Interviewer: The target is a TIGR00725 family protein, with this sequence: MDRPYVAVIGAGQATPEQERVAERVGALLAEAGAVLVSGGRGGVMLASCRGAYERGGTTVGLLPGADRAEGNPFLTVALPTGMGELRNGLVARTADGLIAVGGGWGTLSEIGFAMRLGRPLAAVGSWTVSGPEAGLSYPTVETAEAAVSLVLRQLS

The starting minibinder is: NNDDEDDAKILAELLYKKIEVTKVKDGYELEMNLGGTGMTVPVDKEQLESAIEHFTSYGYTFHYIQ

Computed backbone of the complex, before any changes:
């Protein structure tokens, strides 16, 4: 079985608590052998990439612009897409599962892509949403450990 | 016009830019379609104001349901 790809999405400007959760998520993903997929910029994206990178994990950034230098310093692979916020669909499509930590309206859009694609998704302090059908919701959990366990369990 | 070229924009997936707002006990619920997924999002007053500012800049309209 190939390594799972897990996206970590969330606030572009993270609170200290969101940074701690995201960093822990990244570390746990790397320890589990997962590839972390990211929009590659700041906030939750940066914190999660740092957590994974410092544990020797692979971090792939799908950047909105055309220049690899726009990526945060903890990307092992930086891929400029030039698609702006449309790259959020690529983040969701590339991932086998997703973890959302906090976030604003851009994160909500990524959640929408994940739900449309049927990807396993867990949220920590992020949006609480439901779909038009009862089965289109996703769990909200309280810890990085719960989020990672829940998503990876669905991928094994 | 050079925002995401997405103008090719997934018009077919975002056939209408309408957000419905329902007042609930401790805030509001927004019904919207993002990324091709219909969803209901609970928000407080500050978040509603933020949503209005954000989404009207992309051409969305807000419709209040009693």
């Amino acid at each position: 079985m190939d390594r799972p790809y897990v996206a970590v999405i969330g606030a572009g400007q993270a609170t200290p608590e969101q940074e701690r959760v995201a960093e822990r998520v990244g570390a746990l993903l790397a320890e589990a052998g997962a590839v972390l997929v990211s929009g590659g910029r700041g906030g939750v994206m940066l914190a999660s990439c740092r957590g994974a990178y410092e544990r020797g994990g692979t971090t792939v950034g799908l950047l909105p612009g055309a220049d690899r230098a726009e990526g945060n310093p903890f990307l092992t692979v930086a891929l400029p897409t030039g698609m702006g916020e449309l790259r959020n669909g690529l983040v969701a499509r590339t991932a086998d599962g997703l973890i959302a930590v906090g976030g604003g309206w851009g994160t909500l859009s990524e959640i929408g892509f994940a739900m449309r694609l049927g990807r396993p998704l867990a949220a920590v302090g992020s949006w609480t949403v439901s779909g038009p059908e009862a089965g289109l919701s996703y769990p909200t959990v309280e810890t990085a450990e719960a989020a990672v366990s829940l998503v990876l369990r669905q991928l094994s | 016009n050079n925002d995401d070229e997405d103008d090719a924009k997934i018009l077919a997936e975002l056939l209408y830019k309408k957000i419905e707002v329902t007042k609930v006990k401790d805030g509001y619920e927004l019904e919207m379609n993002l990324g091709g997924t219909g969803m209901t999002v609970p928000v407080d007053k500050e978040q509603l104001e933020s949503a209005i500012e954000h989404f009207t800049s992309y051409g969305y309209t807000f419709h209040y349901i009693q």

Designer: However plausible they look, the structures and binding effects described here are computed, not measured.

Interviewer: The first round is F55I. What does it replace, and how does it fare?

Designer: Phe55, in the binder's second helix, rests against the target's Trp105. Predicted affinity falls relative to the starting design, which remains our reference. The variant has no reliable bound model, but a shorter, branched isoleucine probably covers the flat tryptophan ring less well.

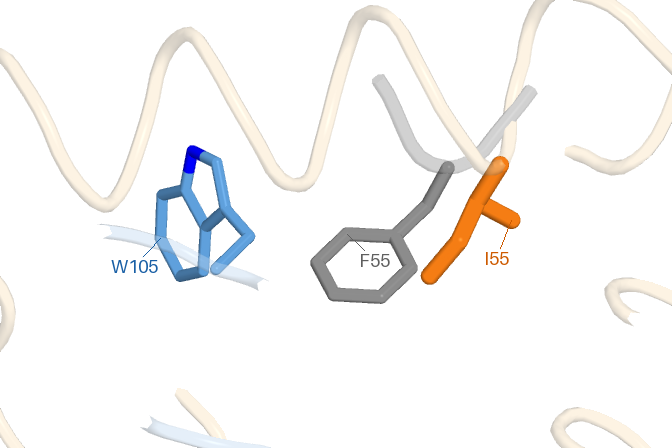
F55I is laid onto the earlier pose, with the old side chain gray, the new one orange and the target's Trp105 blue. The close-ups each come from a single predicted structure, whose polar contacts are dashed; the text follows the consensus of the predictions, so the two can differ.

Interviewer: What about D6A, in the binder's first helix?

Designer: Asp6 has no consistent contact with the target in this reference. Predicted binding is essentially unchanged, so the substitution is not kept. Alanine finds no partner either, which may explain the indifference.

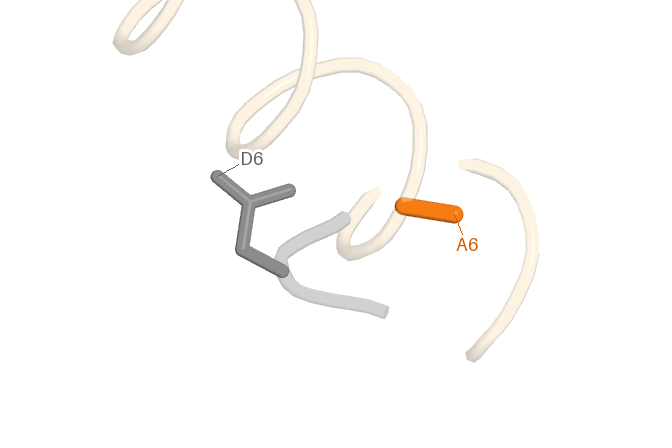
D6A is shown with the old binder laid onto the new pose and no target residue close enough to draw.

Interviewer: And S50V?

Designer: Ser50, in the binder's second helix, forms a hydrogen bond with the target's Trp105. The substitution is expected to hurt, and serine stays. The new contacts are uncertain, though valine has no hydroxyl, so losing that bond is a likely cost.

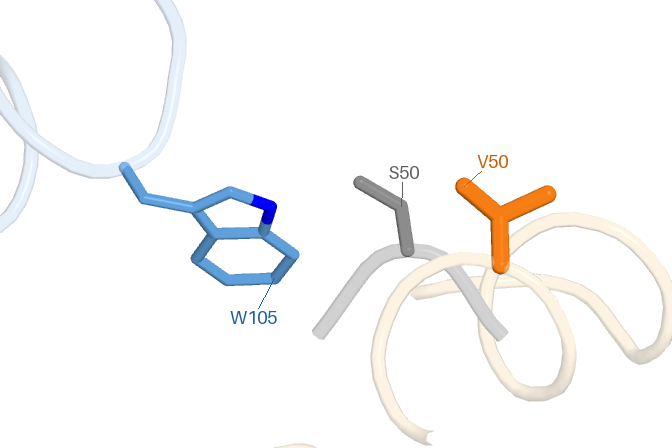
S50V is laid onto the earlier pose beside the target's Trp105.

Interviewer: One turn along that helix, what does H54Y do?

Designer: The binder's His54 also lies against the target's Trp105. Predicted affinity rises, and this variant becomes the reference. Tyr54 keeps the tryptophan contact, while elsewhere the binder's Lys9 now meets the target's Arg116. The larger aromatic ring may fit the surface around Trp105 more fully.

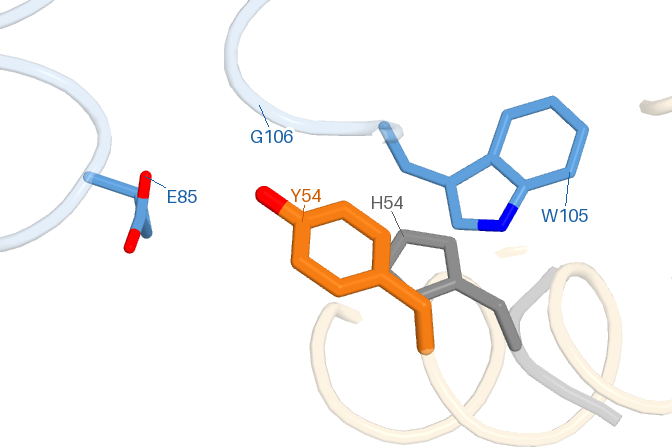
H54Y is shown with the target's Glu85, Trp105 and Gly106.

Interviewer: How does A51W compare with that reference?

Designer: Ala51, on the same binder helix, sets its methyl group against the target's Trp105. Predicted binding is greatly reduced, so alanine is retained. No dependable pose emerges. I infer that the space suits a small side chain, and that a bulky ring would push the helix away.

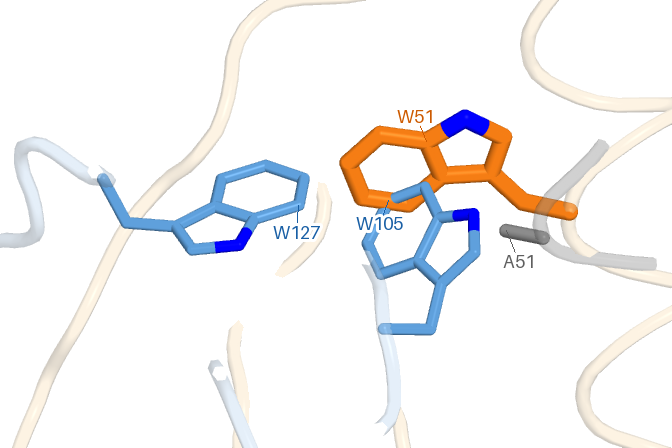
A51W is laid onto the earlier pose near the target's Trp105 and Trp127.

Interviewer: This round pairs D6P with D7H. What happens?

Designer: In the current reference, these aspartates in the binder's first helix form salt bridges to the target, Asp6 with Arg116 and Asp7 with Arg93. Predicted affinity holds about level, and neither substitution is carried forward. Neither new residue keeps a regular contact, and the binder's Lys9 leaves Arg116. Separating those positive charges might offset the lost bridges, or the bridges may simply contribute little.

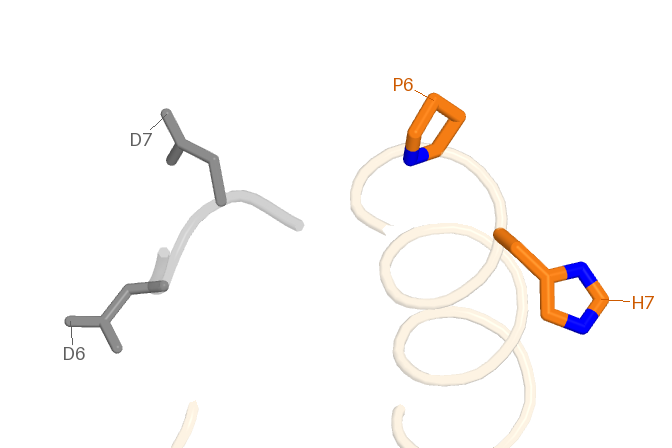
D6P and D7H are shown with the old binder laid onto the new pose and no target residue close enough to draw.

Interviewer: What about V43L, in the binder's third strand?

Designer: Val43 only grazes the target's Trp105. Leucine is expected to hurt, and the reference stands. The variant cannot be placed with confidence, so contacts offer no explanation, although the longer side chain may fit this corner poorly.

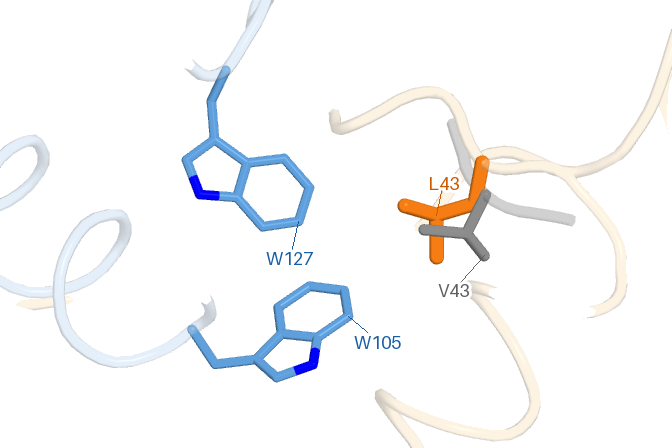
V43L is shown with the target's Trp105 and Trp127.

Interviewer: How do D3F and G35N do together?

Designer: The binder's Asp3, in the first helix, has no regular partner, while its loop residue Gly35 brushes the target's Gly112, Phe113 and Arg116. Predicted binding is reduced, and both substitutions are dropped. Phe3 finds no stable contact. Asn35 hydrogen-bonds to the backbone of the target's Ser109 and leans on Phe113. Those contacts may come at the price of loop strain, but the effects of the two substitutions cannot be separated.

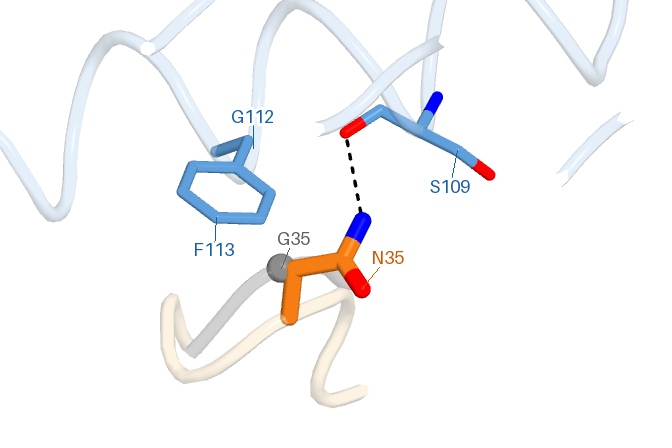
G35N is shown with the target's Ser109, Gly112 and Phe113.

Interviewer: What does L30S change?

Designer: Leu30 reaches from the binder's second strand to the target's Trp105. With serine, predicted affinity falls steeply, so leucine stays. There is no trustworthy model of this complex. A small polar residue presumably strips hydrophobic cover from the tryptophan, and it might also loosen the binder's own core.

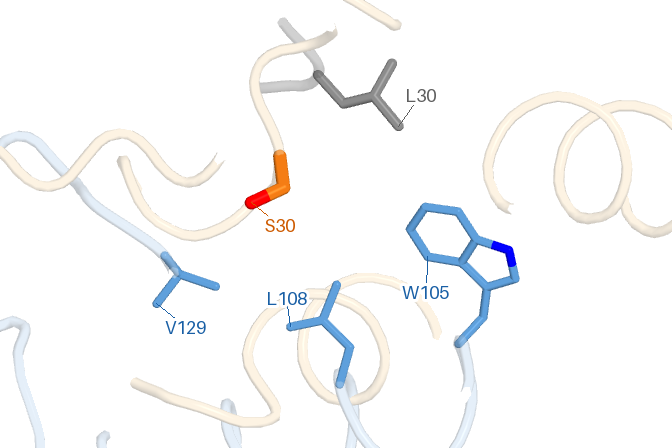
L30S is laid onto the earlier pose with the target's Trp105, Leu108 and Val129.

Interviewer: And G35I combined with M39G?

Designer: The binder's Gly35 sits lightly against the target helix bearing Gly112, Phe113 and Arg116. Met39, in the binder's third strand, nestles against the target's Leu108 and Val129. The pair is expected to hurt badly and is not kept. The bound arrangement is unresolved. Isoleucine could crowd the loop, and glycine removes a hydrophobic side chain while making the strand more flexible, so either or both may be responsible.

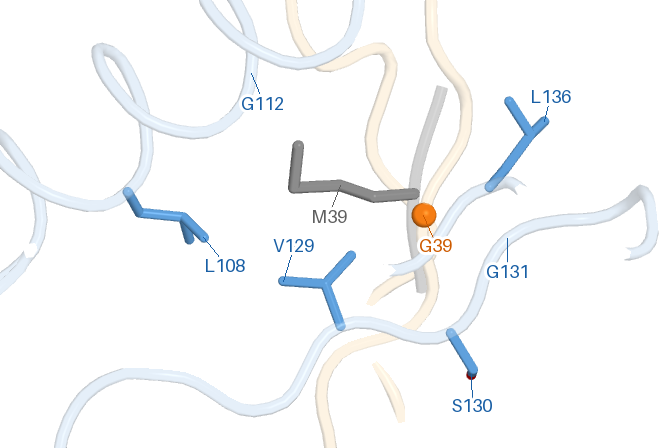
M39G is shown with target residues including Leu108, Val129 and Ser130.

Interviewer: D6A returns, now with G38E. How does that go?

Designer: The binder's Asp6 has its salt bridge to the target's Arg116, and Gly38, in the binder's third strand, skims the target's Gly131, Pro132 and Leu136. Predicted binding is improved, and both substitutions enter the reference. Ala6 now touches Arg116, Glu38 lies against Pro132, and the binder's Thr40 gains a hydrogen bond from its backbone to the target's Ser130. Replacing glycine may steady the strand beside that target loop. D6A alone is neutral in the starting design, but its surroundings differ there, so the credit belongs to the pair.

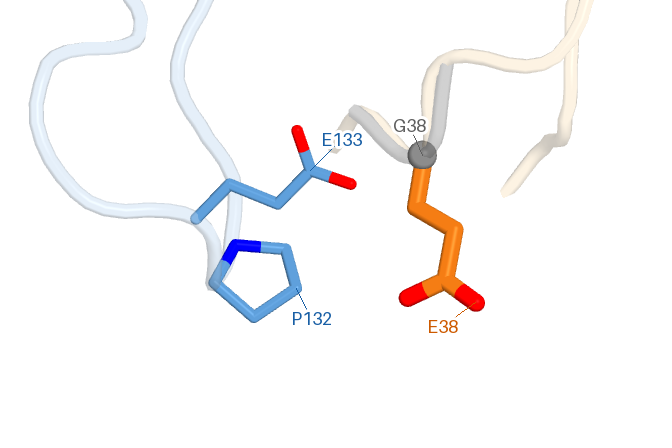
G38E is shown with the target's Pro132 and Glu133.

Interviewer: Back in the binder's second helix, what about S50E?

Designer: Ser50 still has its hydrogen bond to the target's Trp105. Predicted affinity falls, leaving the reference as it is. Glu50 makes only glancing contact with the tryptophan, and the bond is gone. As with valine, the likely problem is the loss of a small, well-placed hydroxyl, for which polarity alone does not compensate.

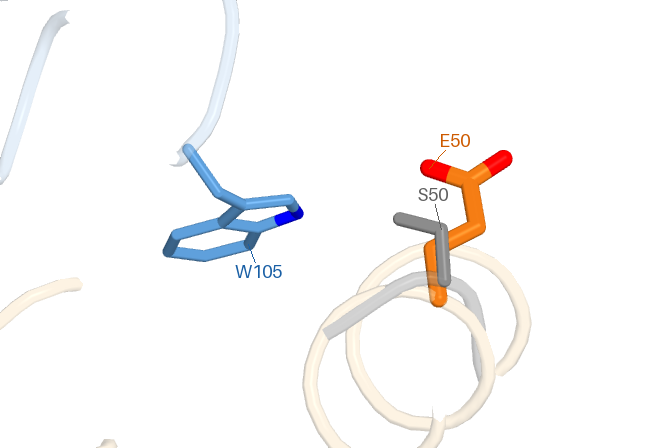
S50E is shown beside the target's Trp105.

Interviewer: What does G35L do on its own?

Designer: It replaces the binder's loop glycine next to the target's Gly112, Phe113 and Arg116. Predicted binding is sharply reduced, and glycine remains. No convincing pose results, but this time the loss traces to position 35 alone. The loop probably needs glycine's small size, its unusual backbone freedom, or both.

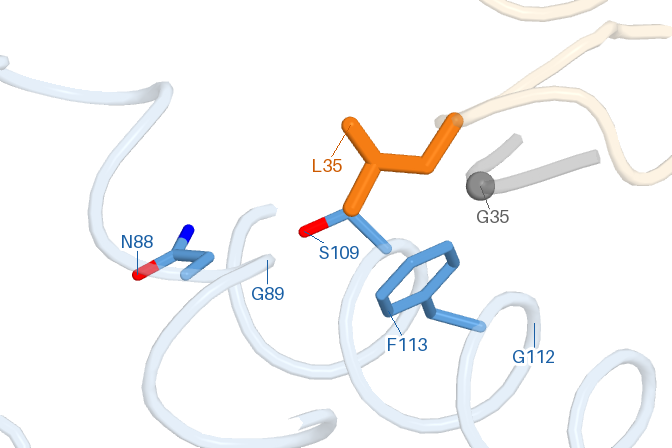
G35L is shown with the target's Asn88, Gly89, Ser109, Gly112 and Phe113.

Interviewer: How about A6V together with S50I?

Designer: In the reference, the binder's Ala6 touches the target's Arg116, and its Ser50 bonds to the target's Trp105. Predicted affinity falls a long way, so neither substitution is adopted. The new contacts cannot be assigned reliably. Losing the serine hydroxyl would fit the other results at position 50, though Val6 may add to the damage.

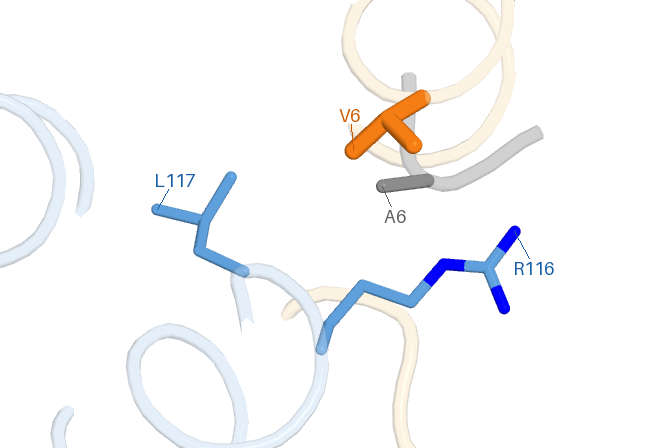
A6V is shown with the target's Arg116 and Leu117.

Interviewer: What happens with E13S?

Designer: Glu13, in the binder's first helix, has no lasting contact with the target. The substitution is expected to help greatly, and it joins the reference. Ser13 has no lasting contact either, but the target's Glu85 gains a salt bridge with the binder's Lys17, along with a hydrogen bond and close contact with the binder's Tyr60. The effect seems indirect. Removing a negative charge may ease the approach to Glu85, or free Lys17 from pairing within the binder.

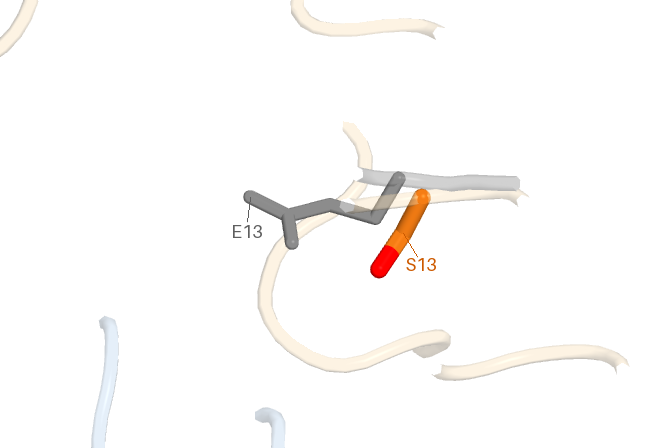
E13S is shown with no target residue close enough to draw.

Interviewer: And G36Q, in the binder's loop?

Designer: Gly36 uses its backbone to hydrogen-bond with the target's Arg116. Predicted binding is much reduced, so the reference keeps glycine. Gln36 lies against Arg116 without that bond. The binder's Val41 gains contact with the target's Leu108, but its Ala6 and Ile10 lose Arg116, and Ile10 also loses the target's Leu117. The added side chain may reshape the loop and displace the first helix.

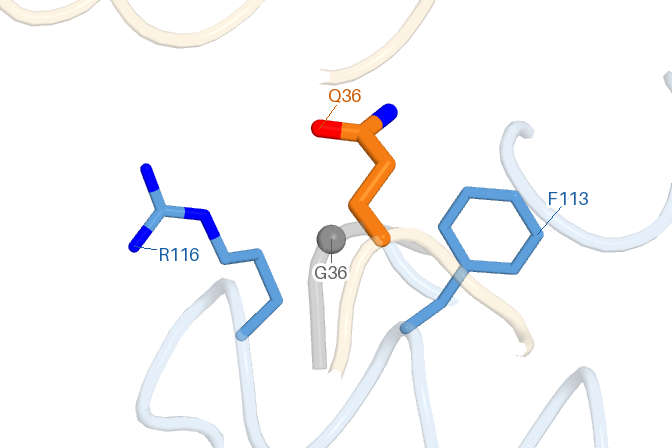
G36Q is shown with the target's Phe113 and Arg116.

Interviewer: What about G35Q, next door?

Designer: The binder's Gly35 again has only light contact with the target's Gly112, Phe113 and Arg116. Glutamine is expected to hurt severely and is not kept. It settles against Phe113, but the binder loses the contact of Ile10 with Leu117, the salt bridge of Lys17 with Glu85, and the added hydrogen bond of Thr40 with Ser130. Making room for a side chain here seems to disturb distant parts of the interface.

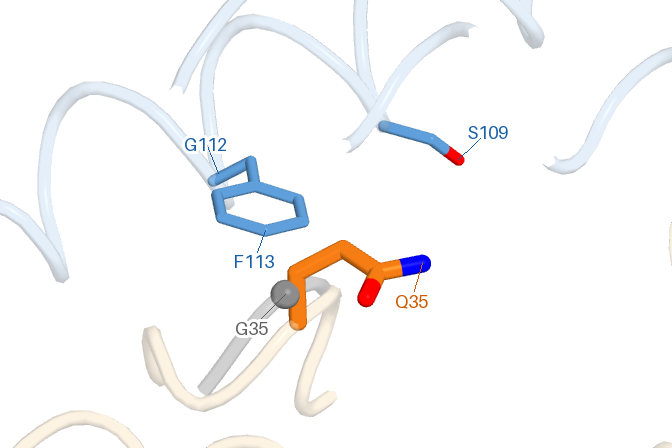
G35Q is shown with the target's Ser109, Gly112 and Phe113.

Interviewer: Which design comes out best overall?

Designer: The one carrying D6A, E13S, G38E and H54Y. Its predicted binding is greatly improved over the start, and its interface is modelled with confidence.

Its sequence is: NNDDEADAKILASLLYKKIEVTKVKDGYELEMNLGGTEMTVPVDKEQLESAIEYFTSYGYTFHYIQ

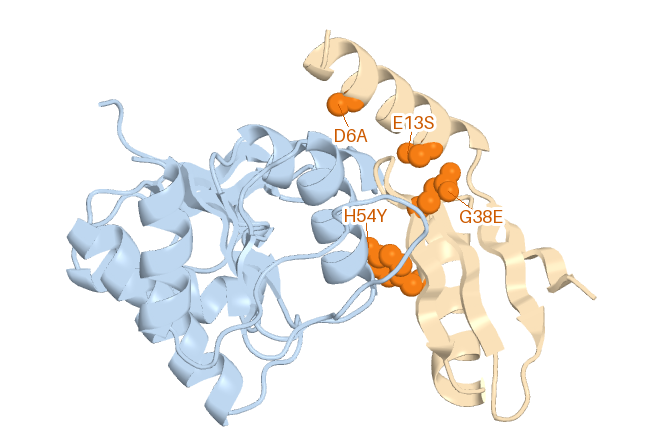
The whole final complex is shown with the target pale blue, the binder pale orange and the side chains that differ from the start as orange spheres.

Interviewer: So what does this target want from a binder?

Designer: The predictions favor a snug, mostly hydrophobic pocket around the target's Trp105. The binder builds it from aliphatic Leu30, Val41 and Val43, aromatic Tyr54 and Phe55, a small Ala51, and Ser50 for the hydrogen bond. Nearby, its hydrophobic Leu34 and Met39 cover the target's Leu108. Its third strand follows a target loop, with Thr40 pairing backbone to backbone with Ser130, and Glu38 resting on Pro132.

Beside the target's Gly112, Phe113 and Arg116, the models favor glycine at binder positions 35 and 36, with Thr37 bonding to the target backbone and Ala6 and Ile10 offering nonpolar surface to Arg116. Near the target's Glu85, they favor the binder's positive Lys17 and hydrogen-bonding Tyr60, with small, neutral serine preferred to glutamate at position 13.

They argue against side chains on those loop glycines, bulk at binder position 51, a small polar residue at 30, and trading away the hydroxyl at 50. Around Trp105, shape appears to matter as well as hydrophobicity, since even leucine at 43 or isoleucine at 55 lowers predicted affinity.